# Fitting an antibody to a DUF402 protein from Thermus

The target is a DUF402 domain-containing protein from Thermus, and the sequence used may represent just one domain. Its modelled binding site spanned helices, strands and loops, mixing aromatic side chains with charged residues and exposed backbone.

Target sequence: MSSAWAFSWEGFLPLVERGQYVMVVAPVFRERPLMEAIWRRLRDGKGGVYLVGSREAPNDGASYFLVFSYWGAGLYLVDPWPLKPEGSFVLVDGRRGVLGPQVAGLSDPDGKTRELSEEEAKVWWEYGRKLIAAGSEYRYDLKAQALLHVMRRLGLIRR

The binder was an antibody Fv, with heavy (HC) and light (LC) variable domains.

Starting sequences: VH: EVKLVESGGGLVQPGGSLKLSCATSGFTFSNNSMYWVRQNSEKRLEWVAFINANGIRTFYADIVKGRFTISRDNAKNTLYLQMSRLKSEDTAMYYCTRRRSISSSESITRESRIDWGQGTLVTVSA VL: DIQMTQTTSSLSASLGDRVTISCRASQDIAGFLNWYQQKPDGTVKLLIFYTDNLESGVPSRFSGSGSGTDYSLTISNLEQEDIATYFCQQDNFNRSTFGGGTKLEIL

The predicted pose of the binder on its target:
Amino acid sequence: MSSAWAFSWEGFLPLVERGQYVMVVAPVFRERPLMEAIWRRLRDGKGGVYLVGSREAPNDGASYFLVFSYWGAGLYLVDPWPLKPEGSFVLVDGRRGVLGPQVAGLSDPDGKTRELSEEEAKVWWEYGRKLIAAGSEYRYDLKAQALLHVMRRLGLIRR
Amino acid sequence: EVKLVESGGGLVQPGGSLKLSCATSGFTFSNNSMYWVRQNSEKRLEWVAFINANGIRTFYADIVKGRFTISRDNAKNTLYLQMSRLKSEDTAMYYCTRRRSISSSESITRESRIDWGQGTLVTVSA
Amino acid sequence: DIQMTQTTSSLSASLGDRVTISCRASQDIAGFLNWYQQKPDGTVKLLIFYTDNLESGVPSRFSGSGSGTDYSLTISNLEQEDIATYFCQQDNFNRSTFGGGTKLEIL
């Protein structure tokens, strides 16, 4: 996080951990508080996670994308990527959401990251569902073993 | 051509155990998430279990949790379901299913998302 | 847990008819609803995923719609090979629940 202004996740992350469906649509996945909430959700056996990213997300070293392949999330790639960083979003149950570049863990100097109204969340949810339908599910590959070793050294998962 | 062939079903007494197998071909098994789904005599479908591609993450329906274990042998392209403490309500046709995936190095294409096998019958009766 | 209900257990229709099969969820499933066809020989195929997306190879006479808790599968211009049982499924990737099925018979 390098923004001088940042969206506060405090009231939203409990929804990510407890909701029935969680969808994140972002070109890359660098927003640590959000990614850790999603990881805790998967670790605890909740499931129901959909991550939709650009084809660059698996190759982005700062992204948590490959980690979630290991933890059983639904990972989808969309090419060409259709959204600006400001169009990155996370939604829970199609009714609650956050929109803006901070969702991707990208710079937000104008403070555009904000919580969505229920009406807005429904519109963005529909869009995200169409992206999942258009995308291809990402699969675990051999590089995940090397990534798993790094995650253990960083304490992101237990041995 | 994607093939999913279940086996190992049969007649078993309540409290008994049985291990189902699903032999696969026509796709890269180790890159796919796998599921077991069952259909009872009333034709109701019920999801049973999920296992991710590397076999480390599993999820179970509440009614089978603690009694059934999903596993996979990626070297043999085979999915398994170990069933223990079987009850009469476990009587069903058991299907394995796969969820399509691609590697990061493959072209993104639209193709069949989910494929089912033909099932193997498990009967639990006294 | 989410319960999926198909209140109509069987339907009869004539060739060429337009048939609509309904499915209701016990809570909002946000469009994560699939439709399956099970032929009399037991073969199961995905028809529609995420409400209204046709699976590859599925004829265009099949369509899906709905939102929230209420979803429908429509078959236009019914053909003989459409004799089957149709199941809805809520799908959250790892877990799922199915409706009770609607058997379609052709007069």

Numbering runs sequentially along each chain, and residues without an HC or LC label belong to the target. All structures and binding outcomes here were computed, and none was measured. A script chose the changes, and each variant was built on and compared with the best design so far.

## The light chain beside Arg129

The first change was LC Y50Q, in CDR-L2. The original tyrosine hydrogen-bonded to Tyr76, lay against Arg129 and Ile132, and made a backbone hydrogen bond to Arg129.

The result was a predicted gain, and the change was kept. Glutamine retained only the backbone bond, and LC Asp52 lost its salt bridge to Arg129. These contacts do not explain the improvement.

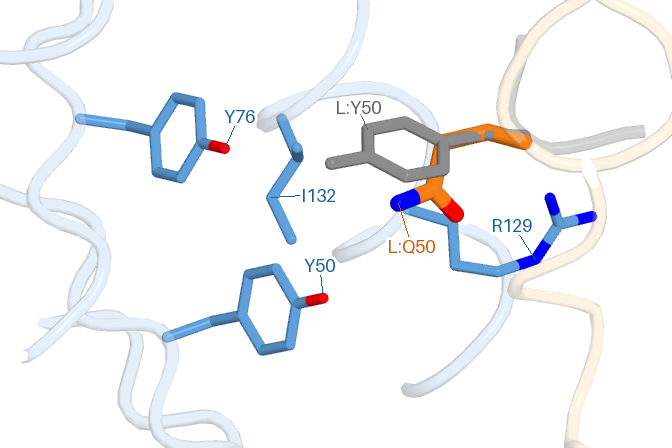
LC Y50Q beside target Tyr76, Arg129 and Ile132, with the old side chain gray, the new one orange and target residues blue. Here and below, any dashes link polar atoms that lie close in one sampled model; the text follows the consensus of the predictions, so the two can differ.

## The heavy chain loops and their neighbors

HC N54D + R57L altered two CDR-H2 positions. HC Asn54 rested on Tyr140, while HC Arg57 touched Trp71 and hydrogen-bonded to the Leu42 backbone.

The pair brought a large predicted loss. Aspartate added a hydrogen bond to Tyr140, and leucine stayed against Trp71 but could not bond to Leu42. Losing that anchor may have mattered, although neither change was tested alone.

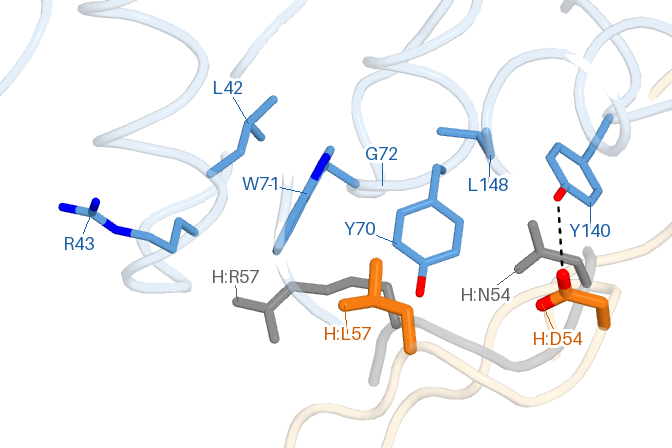
HC N54D + R57L with target Leu42, Tyr70, Trp71 and Tyr140.

HC R100N replaced a CDR-H3 arginine that only grazed Ser136 and Glu137. It was expected to reduce affinity sharply. Asparagine still brushed Glu137, but the salt bridge from HC Glu106 to Arg139 disappeared, as did the contacts of HC Phe59 with Gly47 and LC Phe32 with Met23. The arginine may have supported the loop's shape despite making little direct contact.

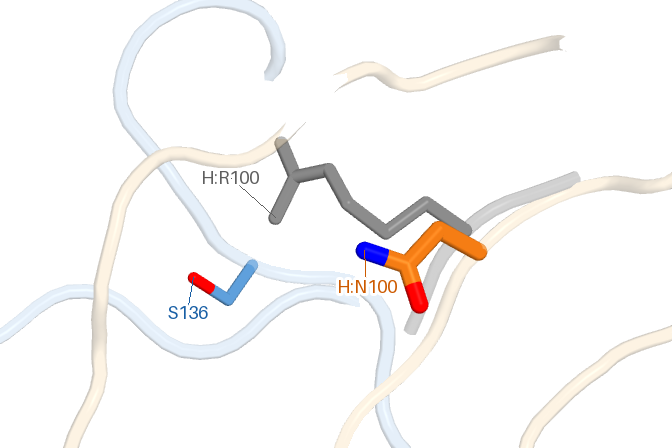
HC R100N near target Ser136.

HC N31D + LC G31A changed an asparagine lying against Arg139 and a glycine whose backbone bonded to Arg129. This variant was far inferior by the score. Aspartate formed a salt bridge with Arg139 while HC Glu106 lost its own, and alanine touched Arg129 without the backbone bond. The new charge pair may simply have displaced an existing one, but the two changes' effects could not be separated.

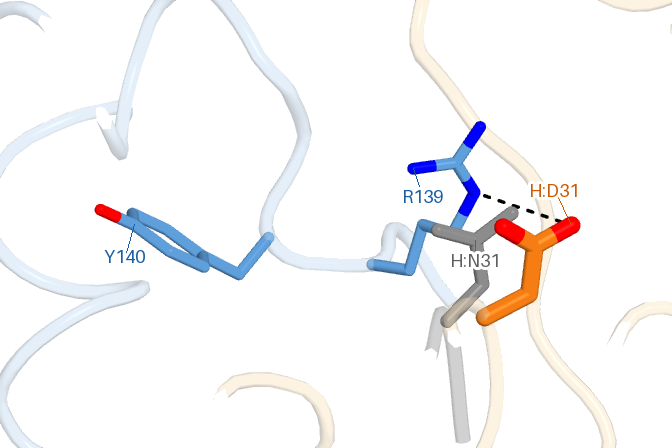
HC N31D beside target Arg139 and Tyr140.

In HC N31E + S103W, both original residues contacted Arg139. The combination was predicted to be strongly deleterious. No reliable bound arrangement emerged, so new contacts could not be assigned. Crowding by tryptophan or an unsuitable negative charge were both possible causes.

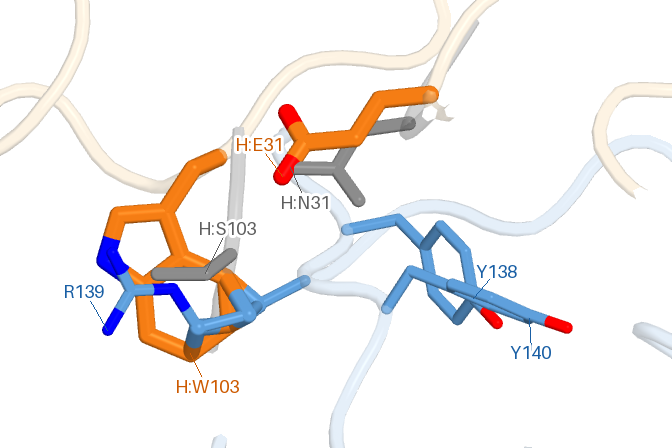
HC N31E + S103W with target Tyr138, Arg139 and Tyr140.

HC S103T added just a methyl group to the serine beside Arg139. A large predicted loss followed. Threonine still touched Arg139, but HC Ser104 parted from Tyr138, and the phenylalanine contacts with Gly47 and Met23 were again lost. Branching so close to the backbone may have shifted the loop.

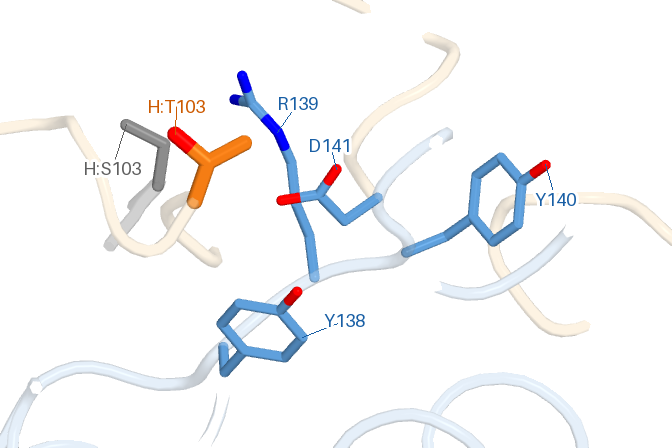
HC S103T among target Tyr138, Arg139, Tyr140 and Asp141.

## The aromatic patch around Tyr21 and Trp125

LC F32Y added a hydroxyl to a ring surrounded by the target's Tyr21, Met23, Tyr50, Trp125 and Arg129. The change was expected to reduce affinity greatly, and the complex could not be modelled with confidence. This largely nonpolar pocket may have lacked either room or a bonding partner for the hydroxyl.

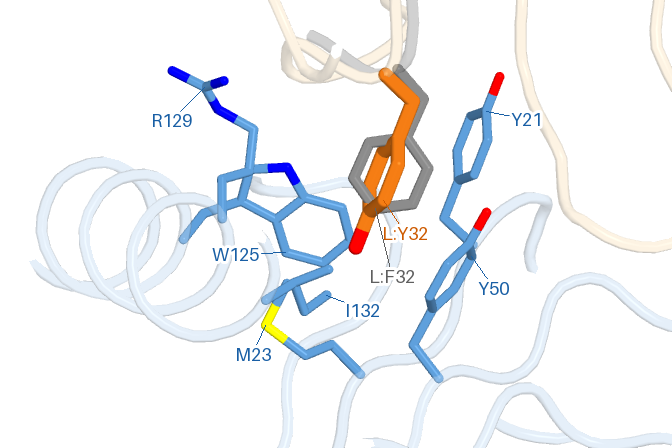
LC F32Y among target Tyr21, Met23, Tyr50, Trp125 and Arg129.

## Along Glu137 and Arg139

HC I102L exchanged isomers at a residue that touched Ser136 and paired its backbone with those of Glu137 and Arg139. It was predicted to be neutral and was not kept. Leucine preserved the Ser136 contact, but the backbone bonds were absent. Similar size and hydrophobicity may have helped, though the contacts leave unclear why losing those bonds cost so little.

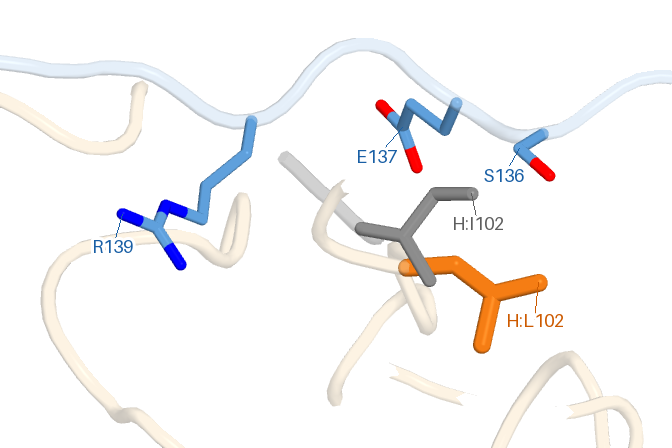
HC I102L beside target Ser136, Glu137 and Arg139.

HC N31D + S103Y put an acid and an aromatic ring in place of two residues touching Arg139. By the score, it was far inferior to the best design so far. Its docking was too uncertain to interpret. The resemblance to HC N31E + S103W suggested trouble with charge, bulk or both.

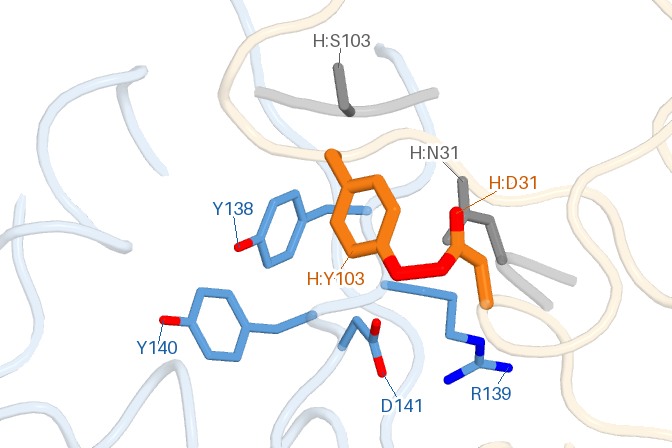
HC N31D + S103Y with target Tyr138, Arg139, Tyr140 and Asp141.

LC F93Y added a hydroxyl in CDR-L3. The phenylalanine lay against the target's Tyr50, Ala73, Gly74 and Glu137, and its backbone bonded to Tyr50.

The change was predicted to be beneficial and was carried forward with LC Y50Q. Tyrosine kept those contacts and added a hydrogen bond to Glu137. Elsewhere, LC Gln50 gained a bond to Arg129 and LC Asn92 one to the Gln20 backbone. A carboxylate is a good acceptor for a tyrosine hydroxyl, which probably helps explain the contrast with LC F32Y.

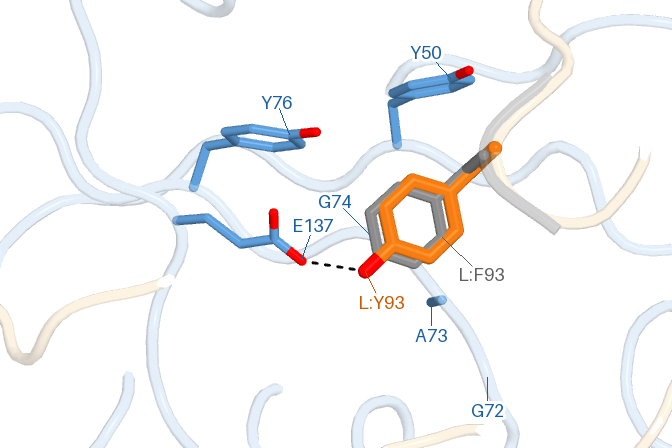
LC F93Y among target Tyr50, Ala73, Gly74 and Glu137.

## The loops around Asp93 and Gly45

HC I102F + LC A30K enlarged the isoleucine beside Ser136 and an alanine that met Trp125 through packing and a backbone hydrogen bond. The outcome was a large predicted loss.

Phenylalanine kept the isoleucine's contacts, and lysine reached Tyr21 and bonded to the Asp93 backbone. However, packing was lost between LC Ile29 and Tyr21, LC Phe32 and Met23, and LC Gln50 and Arg129. The lysine may have displaced its neighbors, though the phenylalanine could also have contributed.

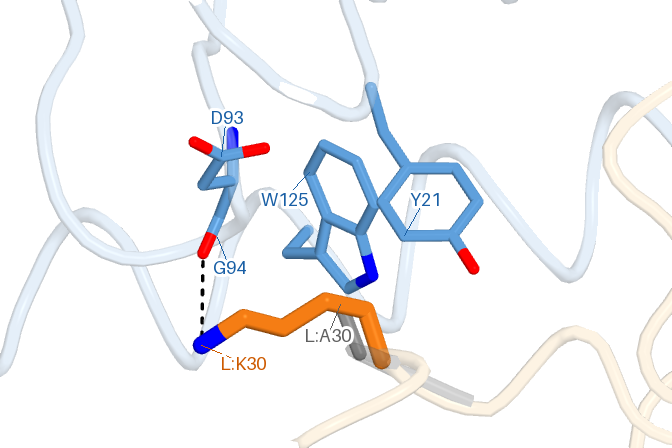
LC A30K near target Tyr21, Asp93, Gly94 and Trp125.

HC R57W + LC A30M replaced the arginine contacting Leu42 and Trp71, along with the same alanine beside Trp125. Together they were predicted to be strongly deleterious.

Tryptophan bonded to the backbone of Trp71 instead of Leu42, and methionine reached Tyr21, Asp93 and Gly94. Meanwhile, HC Asn52 lost its bond to Tyr70, and LC Gly31 its bond to Arg129. Either larger residue may have gained packing at the expense of well-placed hydrogen bonds.

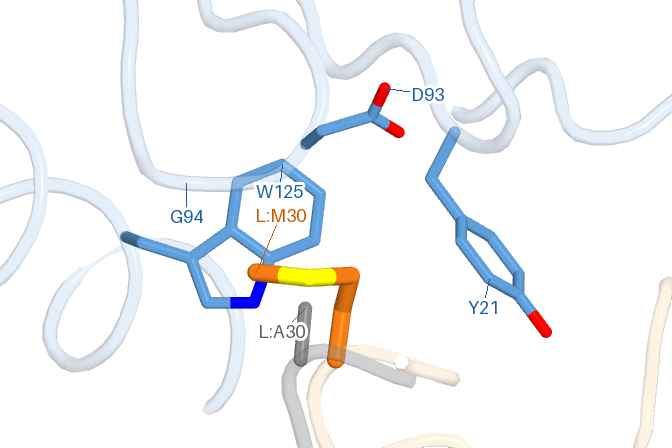
LC A30M near target Tyr21, Asp93, Gly94 and Trp125.

LC R95Y changed an arginine that hydrogen-bonded to the Gly45 backbone. The variant was inferior by the score. Tyrosine bonded to Gln20 instead, and LC Asn53 lost contact with Ala133. Arginine's long, flexible side chain was probably better suited to reaching the backbone carbonyl.

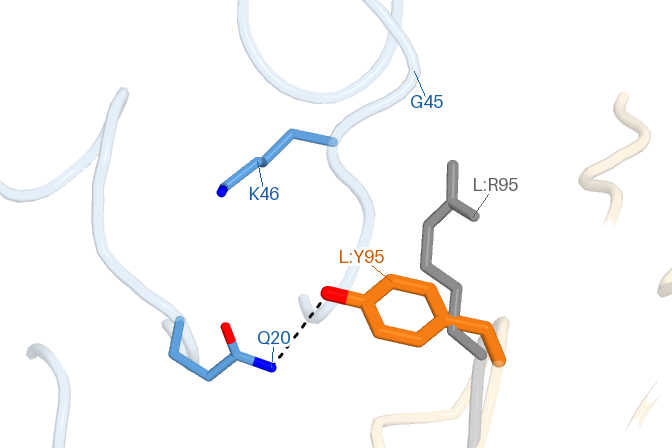
LC R95Y with target Gln20, Gly45 and Lys46.

## The surface between Tyr70 and Tyr140

HC N31Q + N54W replaced two asparagines, which in the best design so far touched Arg139 and Tyr70, respectively. The pair was expected to enhance affinity, and both changes joined the two retained in the light chain.

Glutamine hydrogen-bonded to Arg139 and the Tyr140 backbone. Tryptophan bonded to Ser69 and spread across Tyr70, Tyr140, Ala144 and Leu147, while HC Ser104 gained bonds to Asp141. The longer neutral amide plausibly offered better reach, and the indole covered a hydrophobic surface too broad for asparagine. Neither change could be credited alone.

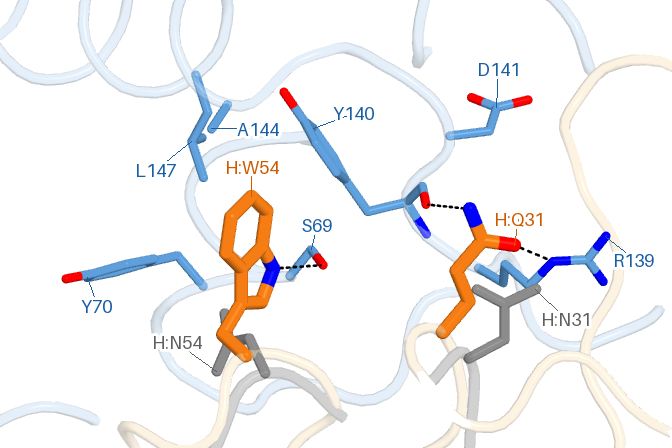
HC N31Q + N54W with target Ser69, Tyr70, Arg139, Tyr140, Ala144 and Leu147.

## Contacts at Tyr21 and Asp141

LC I29L moved the branch point of a side chain resting on Tyr21. This gave a predicted loss. Leucine only skimmed Tyr21, and both LC Gly31 and LC Gln50 lost hydrogen bonds to Arg129, although LC Asp52 gained a salt bridge to Lys130. Isoleucine's shape may have helped seat CDR-L1.

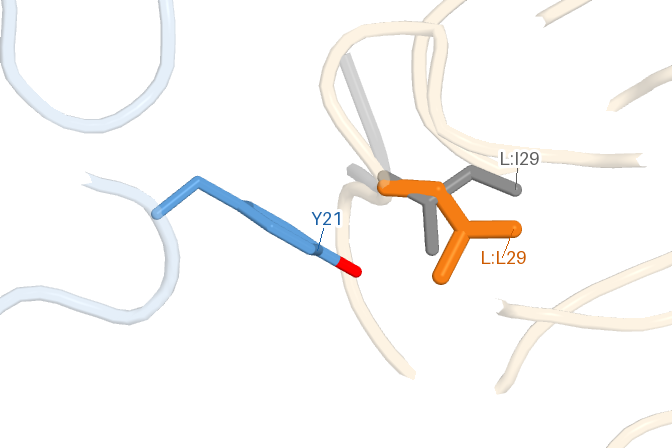
LC I29L beside target Tyr21.

HC S103D placed an acid at a serine that now contacted Asp141. It was predicted to be deleterious. Aspartate made only glancing contact with Arg139, and HC Ser104 lost its bonds to Asp141. Repulsion between the acids was plausible, but neutral threonine had also fared poorly, suggesting that this position needed serine's small size.

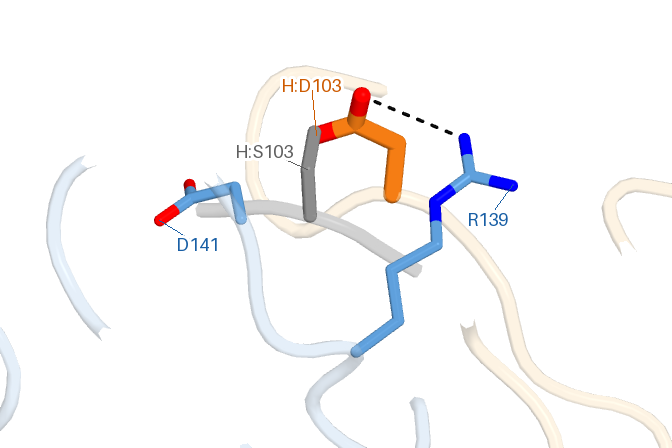
HC S103D near target Arg139 and Asp141.

## The whole interface

The best design overall carried HC N31Q + N54W and LC Y50Q + F93Y. It was far superior to the start by the score, and its interface was predicted with confidence.

Final sequences: VH: EVKLVESGGGLVQPGGSLKLSCATSGFTFSQNSMYWVRQNSEKRLEWVAFINAWGIRTFYADIVKGRFTISRDNAKNTLYLQMSRLKSEDTAMYYCTRRRSISSSESITRESRIDWGQGTLVTVSA VL: DIQMTQTTSSLSASLGDRVTISCRASQDIAGFLNWYQQKPDGTVKLLIFQTDNLESGVPSRFSGSGSGTDYSLTISNLEQEDIATYFCQQDNYNRSTFGGGTKLEIL

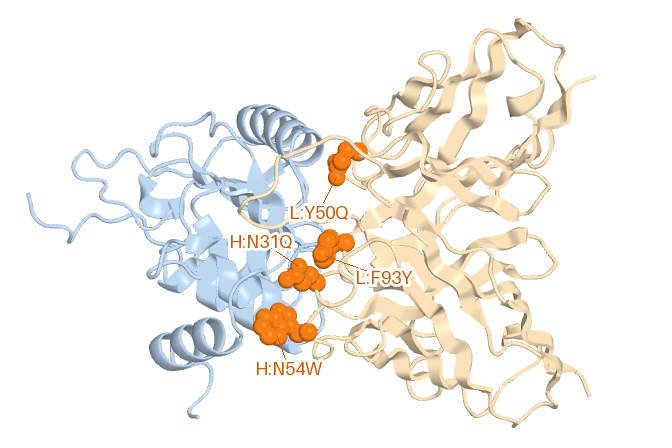
The whole final complex, with the target pale blue, the binder pale orange and side chains that differ from the start shown as orange spheres.

The predictions favored aromatic residues matched to their surroundings: phenylalanine at LC 32 in the pocket by Met23, and tyrosine at LC 93, where Glu137 could accept a hydrogen bond. They also favored tryptophan at HC 54, across Tyr70 and Tyr140, together with glutamine at HC 31 beside Arg139. Glutamine was preferred to tyrosine at LC 50, for unclear reasons.

CDR-H3 carried the modelled interface from Gly135 to Asp141, with a preference for arginine at HC 100, isoleucine or leucine at HC 102, and serine at HC 103. Arginines at HC 57 and LC 95 reached the target's backbone, while CDR-L1 did best with LC Ile29, LC Ala30 and LC Gly31 intact.

The predictions argued against enlarging HC Ser103, adding a hydroxyl to LC Phe32 or giving up those arginine anchors. Acids at HC 31 or HC 54 and long side chains at LC 30 also accompanied predicted losses, though, like the replacements of HC Arg57, they were tried only in combinations. New contacts were generally favored when the surrounding packing and hydrogen bonds survived.